Nanobody mutations against a SocA-like Panacea domain

The target is an antitoxin SocA-like Panacea domain-containing protein from unclassified Thermoproteota, possibly just one domain of it.

Target sequence: MARDADLSLLISTIYFSKGEIKGRKRLQKTVCILKYAHNIPFDFNFRPYFYGPYSEQLADAMNVLEAVGLVVEVEDPLPSGIIQYDYFLTKKGDKVAEDIVSKRVHDKNLLSTLKTAVAKISSLETSDLVVMAKSVIQ

Starting nanobody: QVQLVESGGGLVQAEGSLRLSCLVSGDISNVIFIGWYRQAPGKQREFVARITHIGNIKYADSVRGRFTISKDNSKKTLYLQMGSLQPEDTAVYYCRLQLYRYYWGQGTQVTVSS

Predicted structure:
């Protein structure tokens, strides 16, 4: 069951990713790394999995964000023939994220940590994130 | 109803420039992104450039530095300024608009002669 704090952090994560995250796999590994390597207080449990750590609670939280119109999942057919599913903040989602970030002024260290961590993660390939996520959930 | 009408295609010499336009009509209040794709004969449609509702721009590697995407909200028009054109840029160029579903324009032919 996703908590309001988890949803707020999740929206903020996408917001600091310039409003998009390309791929369900990338989303899972990003949040895993944020939780365990950067101490972002997500209450999602990640289980070891053959293709890297995975959280069903995170997937459920993303379904909630889509249901309330804050996020949309967009089909992205890759050259390989695989359909990747990319996440974008909707216009409503972007406005909600701005309000969350502005209202957490007193939580400035957390927001700064999150913003910096997301920027660093965003510069890495998804394959690198899988390796990192596996190493941090020990 | 959303409609997309591309224009500005034509025949241009190699190293030349061309500016494509995409006129957008209909209710686009919930747009996610708008962009350009292209399809050469016998090839799959490929991404060229897009701009999200918050202004985040992405280019395909093959056009980065040569093409510029922009929009004029008052005219409801998306542009693609294409410079340093090469024969490999020859294709039908399509405007794409993403909402909860996506829409394509009819396309405009760009032909670059050597």

The target's site spans strand residues E20, K22, V72, V74, F88 and L89, loop residues K18 and T90, and helix residues K91 and D94. Both chains are numbered sequentially, with no antibody numbering scheme. Every structure and binding effect here is computed rather than measured. Each mutant is made from, and compared with, the best nanobody so far, called the template.

Mutant 1. Compared with the template, S29I+I54F+N56Y shows a large loss of predicted affinity. In the template, CDR1 residue S29 makes a backbone hydrogen bond to target K91. In CDR2, I54 rests against target K18 and D94, and N56 hydrogen-bonds to target E20. Two aromatic rings may crowd this polar edge, but the mutant has no reliable pose to confirm that.

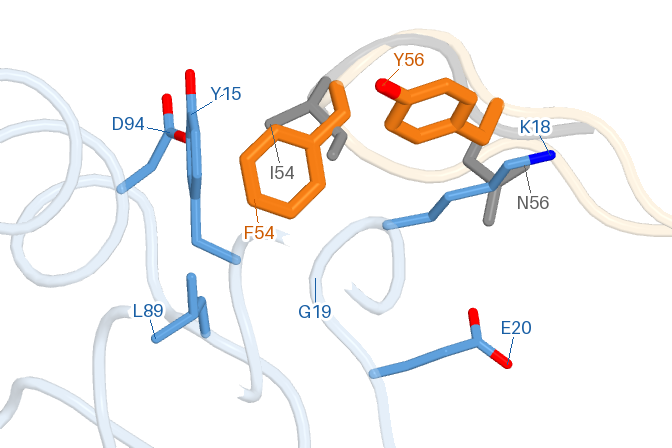
I54F and N56Y near target K18, E20 and D94, with old side chains gray, new ones orange and target residues blue. In every panel, a dashed line is a polar contact in that particular model; the text follows the consensus of the predictions, so the two can differ.

Mutant 2. The takeaway for R50N+N56Q+R96N+Q98I is that predicted binding deteriorates sharply. The mutations replace CDR2's R50, which forms a salt bridge with target E20, and CDR3's Q98, which lies against target V74. Neutral asparagine cannot keep that bridge, though with four changes and an uncertain pose the cause stays open.

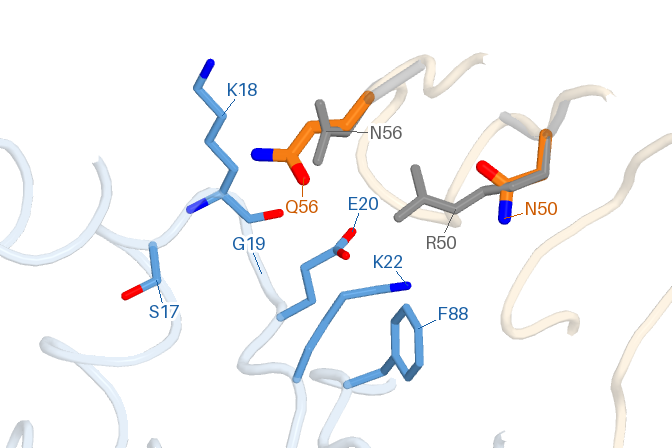
R50N and N56Q, laid onto the template's pose, near target K18, E20 and K22.

Mutant 3. Against the template, R50T+H53Q loses heavily on predicted affinity. Position 50 again gives up its charge. CDR2 also loses the H53 ring, which hydrogen-bonds to the backbone of target L89 and leans on target K91 and D94. Either loss could matter, and no dependable pose emerges.

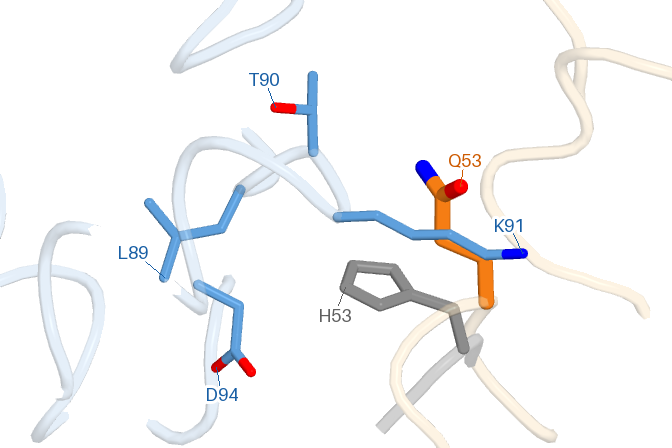
H53Q beside target L89, T90, K91 and D94.

Mutant 4. H53T alone shows a loss of computed affinity relative to the template. Its pose is unresolved, but short, branched threonine probably cannot cover the start of the target's helix as a ring does.

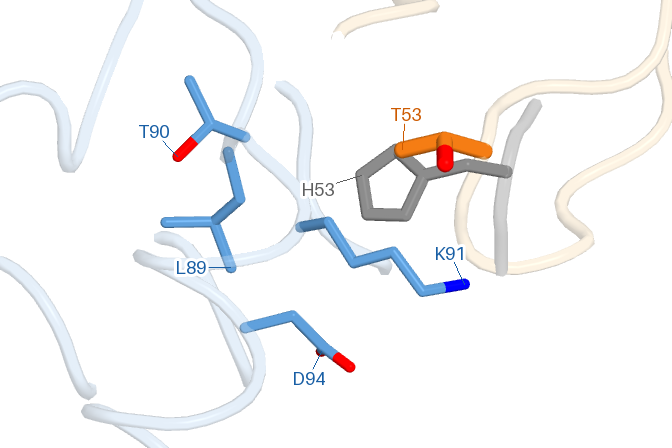
H53T with target L89, T90, K91 and D94.

Mutant 5. With K58E, predicted binding improves. K58 in CDR2 sits near target K22, positive against positive, and glutamate turns that repulsion into a salt bridge. This apparently outweighs placing a new negative charge near target E20. Nanobody R96 also gains a hydrogen bond to the backbone of target E75. The mutant becomes the template.

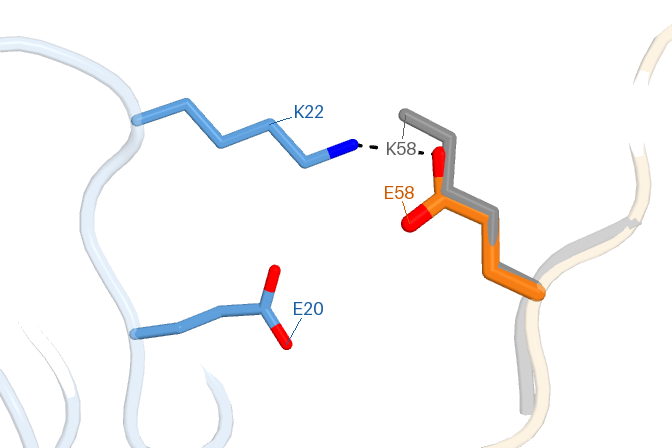
K58E next to target E20 and K22.

Mutant 6. H53F+I54L beats the template on modelled affinity. F53 gives up histidine's hydrogen bond but packs along target L89, T90, K91 and D94. L54 only grazes target K18, G19 and D94, where I54 rested on D94. The ring's broad nonpolar face is a plausible source of the gain, although the two mutations are not separated. Both carry forward.

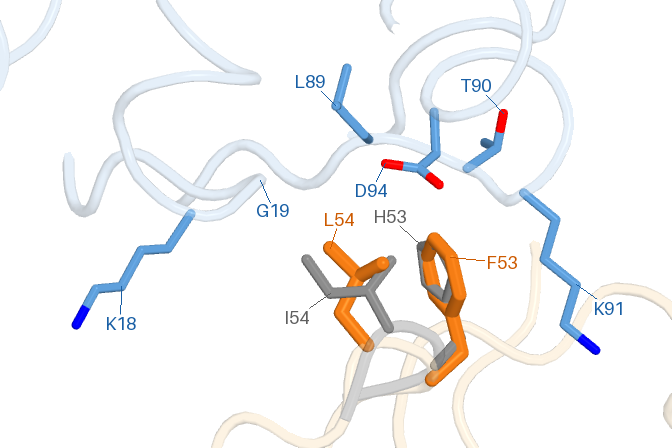
H53F and I54L among target K18, G19, L89, T90, K91 and D94.

Mutant 7. The nanobody carrying R50H+T52V+N56Y shows a steep drop in predicted affinity. In this template, R50 and T52 both touch target F88, and N56 hydrogen-bonds to the backbone of target K18. Histidine is shorter than arginine and mostly neutral, and tyrosine adds bulk, but without a trustworthy pose neither can be blamed.

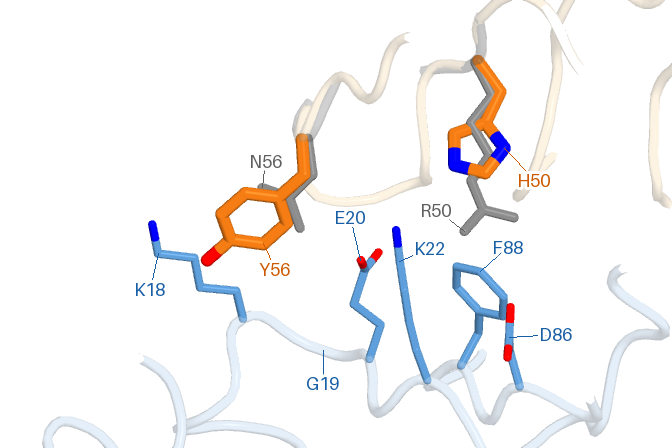
N56Y and R50H, laid onto the template's pose, near target K18, E20, K22 and F88.

Mutant 8. For F33L+L54I, computed binding weakens. CDR1's F33 spans target V74 and F88, whereas leucine reaches only F88, and nanobody R50 loses its own contact with F88. Position 54 keeps the same faint contacts, so thinner coverage of the hydrophobic strand surface is the likelier cause.

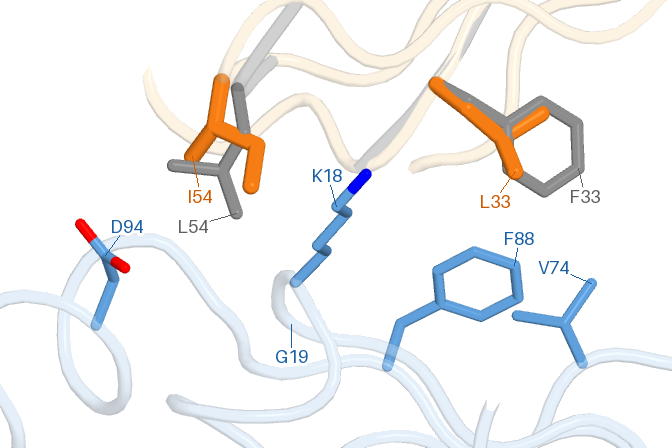
F33L and L54I with target V74, F88, K18 and D94.

Mutant 9. N30D+R50K+Y100A wins on predicted affinity. K50 restores the salt bridge to target E20, which R50 no longer makes in the template, and still lies against target F88. Position 30 has no stable contact, and position 100 only brushes target V72, before and after. Framework residues Y37 and Q44 newly meet target P77 and G81. The bridge may contribute, but the credit is shared, and all three mutations join the template.

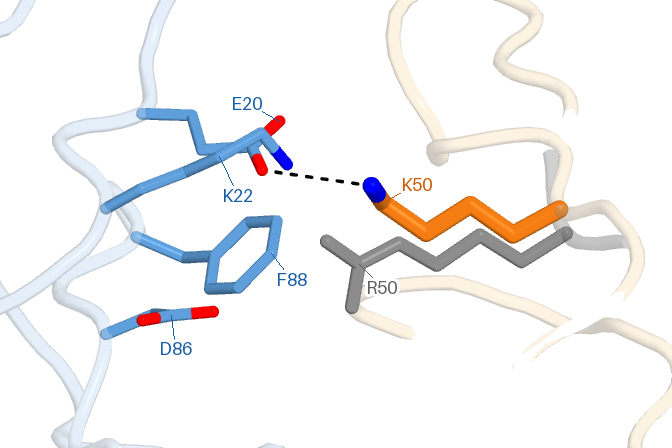
R50K near target E20, K22 and F88.

Mutant 10. I32T+K50H+F53Y+Y102L shows a large loss of modelled affinity. The mutations make two packing residues more polar: I32, which covers target V72, F88 and T90, and F53 at the helix. They also replace the lysine paired with target E20, while Y102 had only a faint contact with target E75 to lose. The pose is too uncertain to separate these effects.

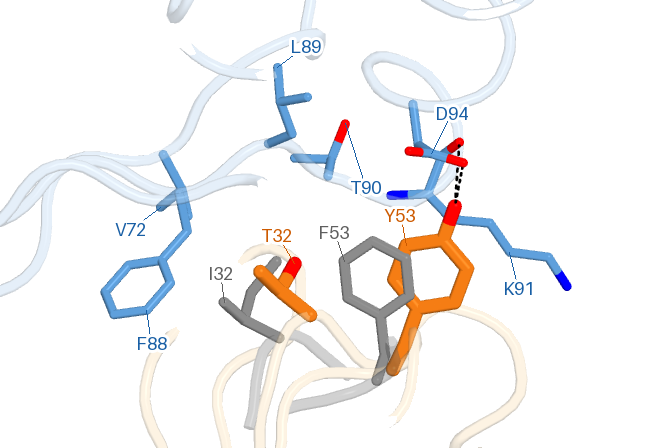
I32T and F53Y with target V72, F88, T90, K91 and D94.

Mutant 11. The takeaway for I28T+V31E+N56V+Y102P is that predicted binding improves. V56 trades a hydrogen bond to the backbone of target K18 for packing against that lysine, whose long carbon chain can suit a small hydrophobic neighbor. T28 now skims target K91, E31 does so as V31 did, and P102 leaves target E75. E31's charge may complement K91, though no salt bridge appears. No single mutation is isolated, and all four are kept.

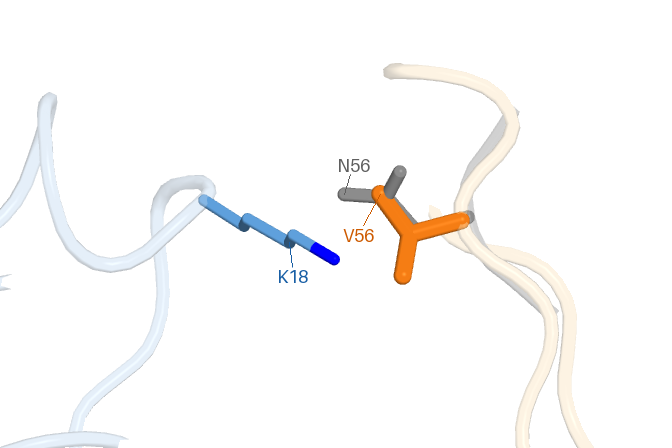
N56V beside target K18.

Mutant 12. A100F roughly ties with the template on predicted affinity. Like alanine, phenylalanine at this CDR3 position only brushes target V72, so the extra bulk seems to find little to pack against. The template keeps A100.

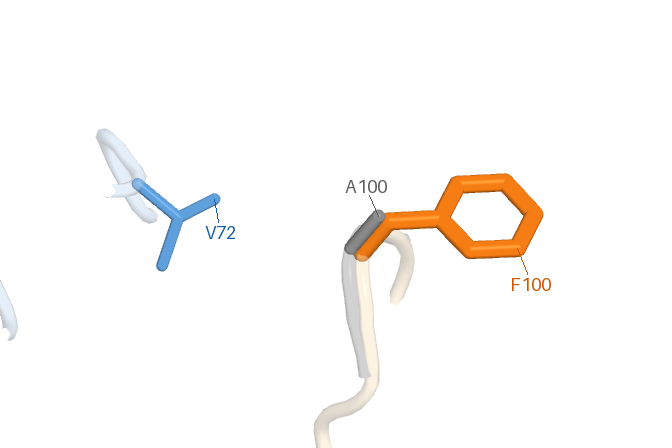
A100F near target V72.

Mutant 13. Compared with the template, I32T+F53Y shows a large loss of computed affinity. T32 holds on to target F88 but loses V72 and T90. Y53 keeps the ring's packing and adds a hydrogen bond to the backbone of target T90. The lost hydrophobic contact at 32 is the more visible explanation, although burying tyrosine's hydroxyl could also carry a cost.

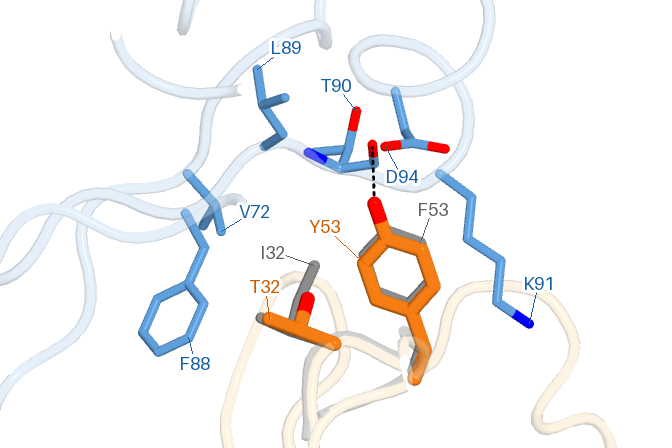
F53Y and I32T against target V72, F88, T90, K91 and D94.

Mutant 14. With V56W+R96D, predicted binding deteriorates sharply. W56 still contacts target K18, finding no new partner for its size. D96 loses arginine's hydrogen bond to the backbone of target E75, and nanobody Q44 comes away from target G81. Aspartate cannot donate that bond and may be repelled by the glutamate, but tryptophan could share the blame.

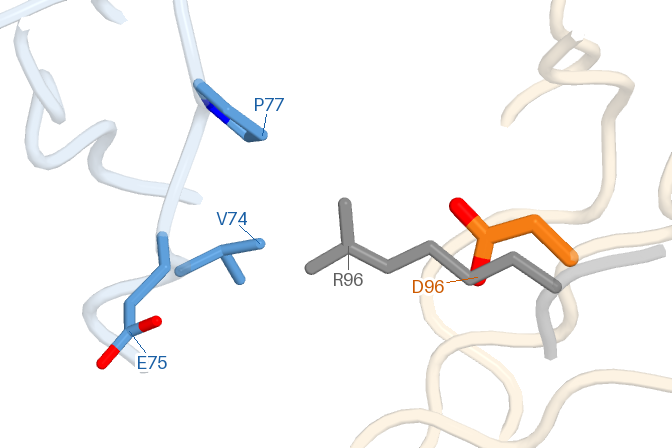
R96D near target V74, E75 and P77.

Mutant 15. S29K+F33L+F53L+R96H loses to the template by a wide margin in predicted affinity. K29 drops the backbone hydrogen bond to target K91, L33 loses target V74, L53 keeps only target K91, and H96 lets go of target E75. Nanobody Q44 and K50 also lose packing contacts, while L54 settles against target K18. The loss probably reflects several anchors weakening together.

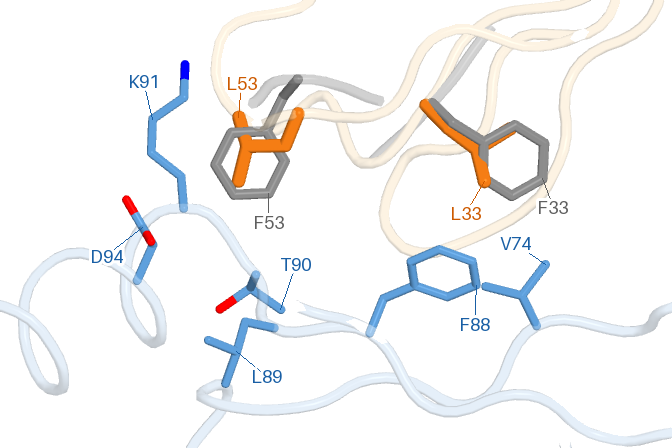
F53L and F33L with target V74, F88, T90, K91 and D94.

Mutant 16. S29E+F33L+L54R shows a loss of modelled affinity. E29 preserves the backbone hydrogen bond to target K91, and R54 turns a faint contact with target D94 into a salt bridge. L33, however, again misses target V74. A bridge at the edge of the site may be worth less than that hydrophobic packing.

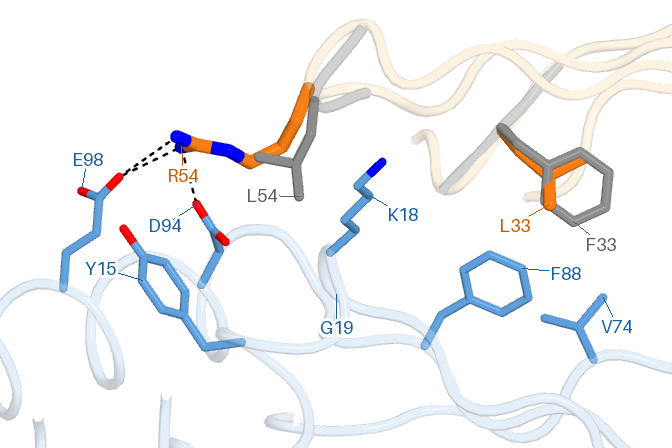
L54R and F33L with target D94, V74 and F88.

Mutant 17. For K50Y, predicted binding weakens. Tyrosine still touches target F88 and hydrogen-bonds to both target E20 and K22, but the salt bridge to E20 is gone, as is nanobody Q44's contact with target G81. Neutral hydrogen bonds seem a poor substitute for the charge pair, even with the repulsion from K22 removed.

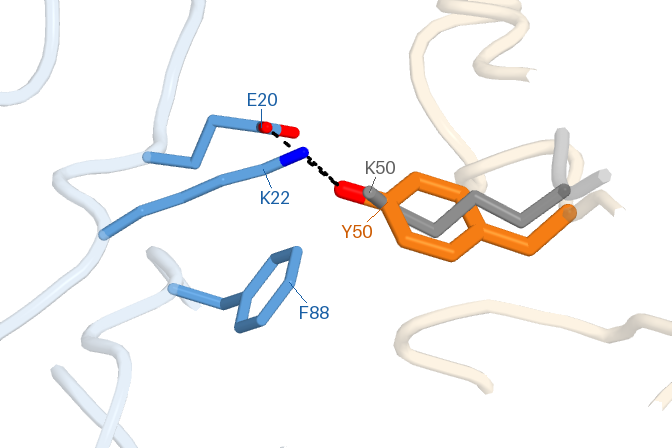
K50Y beside target E20, K22 and F88.

Mutant 18. Against the template, S29Q+I32M+L54F loses heavily on predicted affinity. Flexible methionine replaces the branched I32 on target V72, F88 and T90, and a ring again occupies position 54 near target K18 and D94. No reliable pose emerges, so the contacts cannot explain the result.

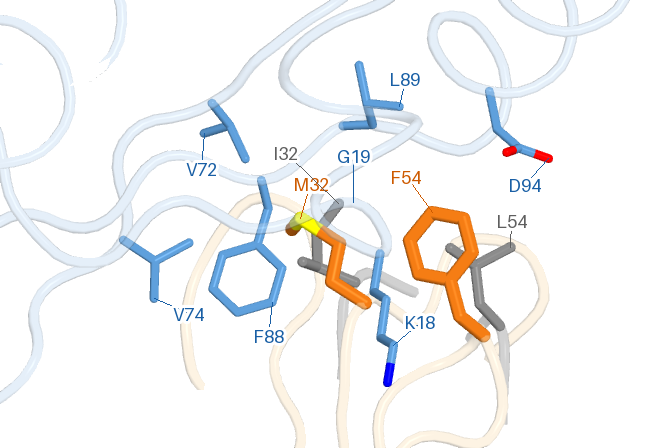
I32M and L54F near target V72, F88, K18 and D94.

The best design is mutant 11, carrying I28T+N30D+V31E+R50K+H53F+I54L+N56V+K58E+Y100A+Y102P. Its predicted binding is far better than that of the starting nanobody, and its interface is modelled with confidence.

Final nanobody: QVQLVESGGGLVQAEGSLRLSCLVSGDTSDEIFIGWYRQAPGKQREFVAKITFLGVIEYADSVRGRFTISKDNSKKTLYLQMGSLQPEDTAVYYCRLQLARPYWGQGTQVTVSS

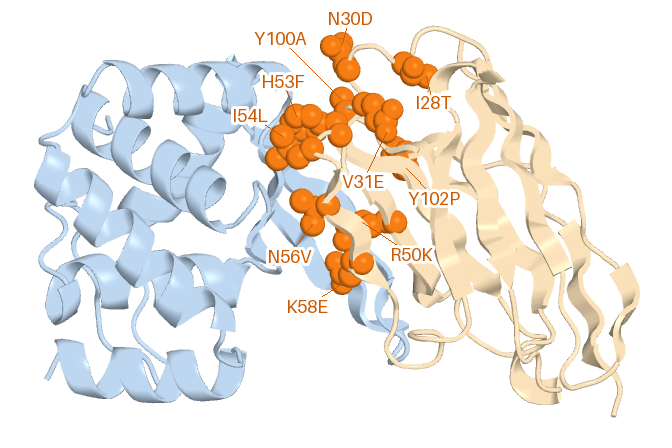
The final complex, with the target pale blue, the nanobody pale orange and side chains that differ from the start as orange spheres.

The predictions favor a binder with a hydrophobic center and matched charges beside it. I32 and F33 cover target V72, V74 and F88, and F53 lays a ring against target T90, K91 and D94. K50 pairs with target E20 and E58 with target K22, the latter being the only gain traced to a single mutation. Around these, compact V56 rests on target K18, S29 and R96 hydrogen-bond to target K91 and E75, and Q98, Y37 and Q44 touch target V74, P77 and G81. Position 100 accepts alanine or phenylalanine about equally.

The predictions disfavor threonine at 53, tyrosine in place of K50, and lysine at 58. Less certainly, because these changes only appear in combination, they argue against replacing I32 or R96, shrinking F33, and putting aromatic rings at 54 or 56. On this target, a new hydrogen bond or salt bridge is not expected to pay off if hydrophobic coverage is lost along with it.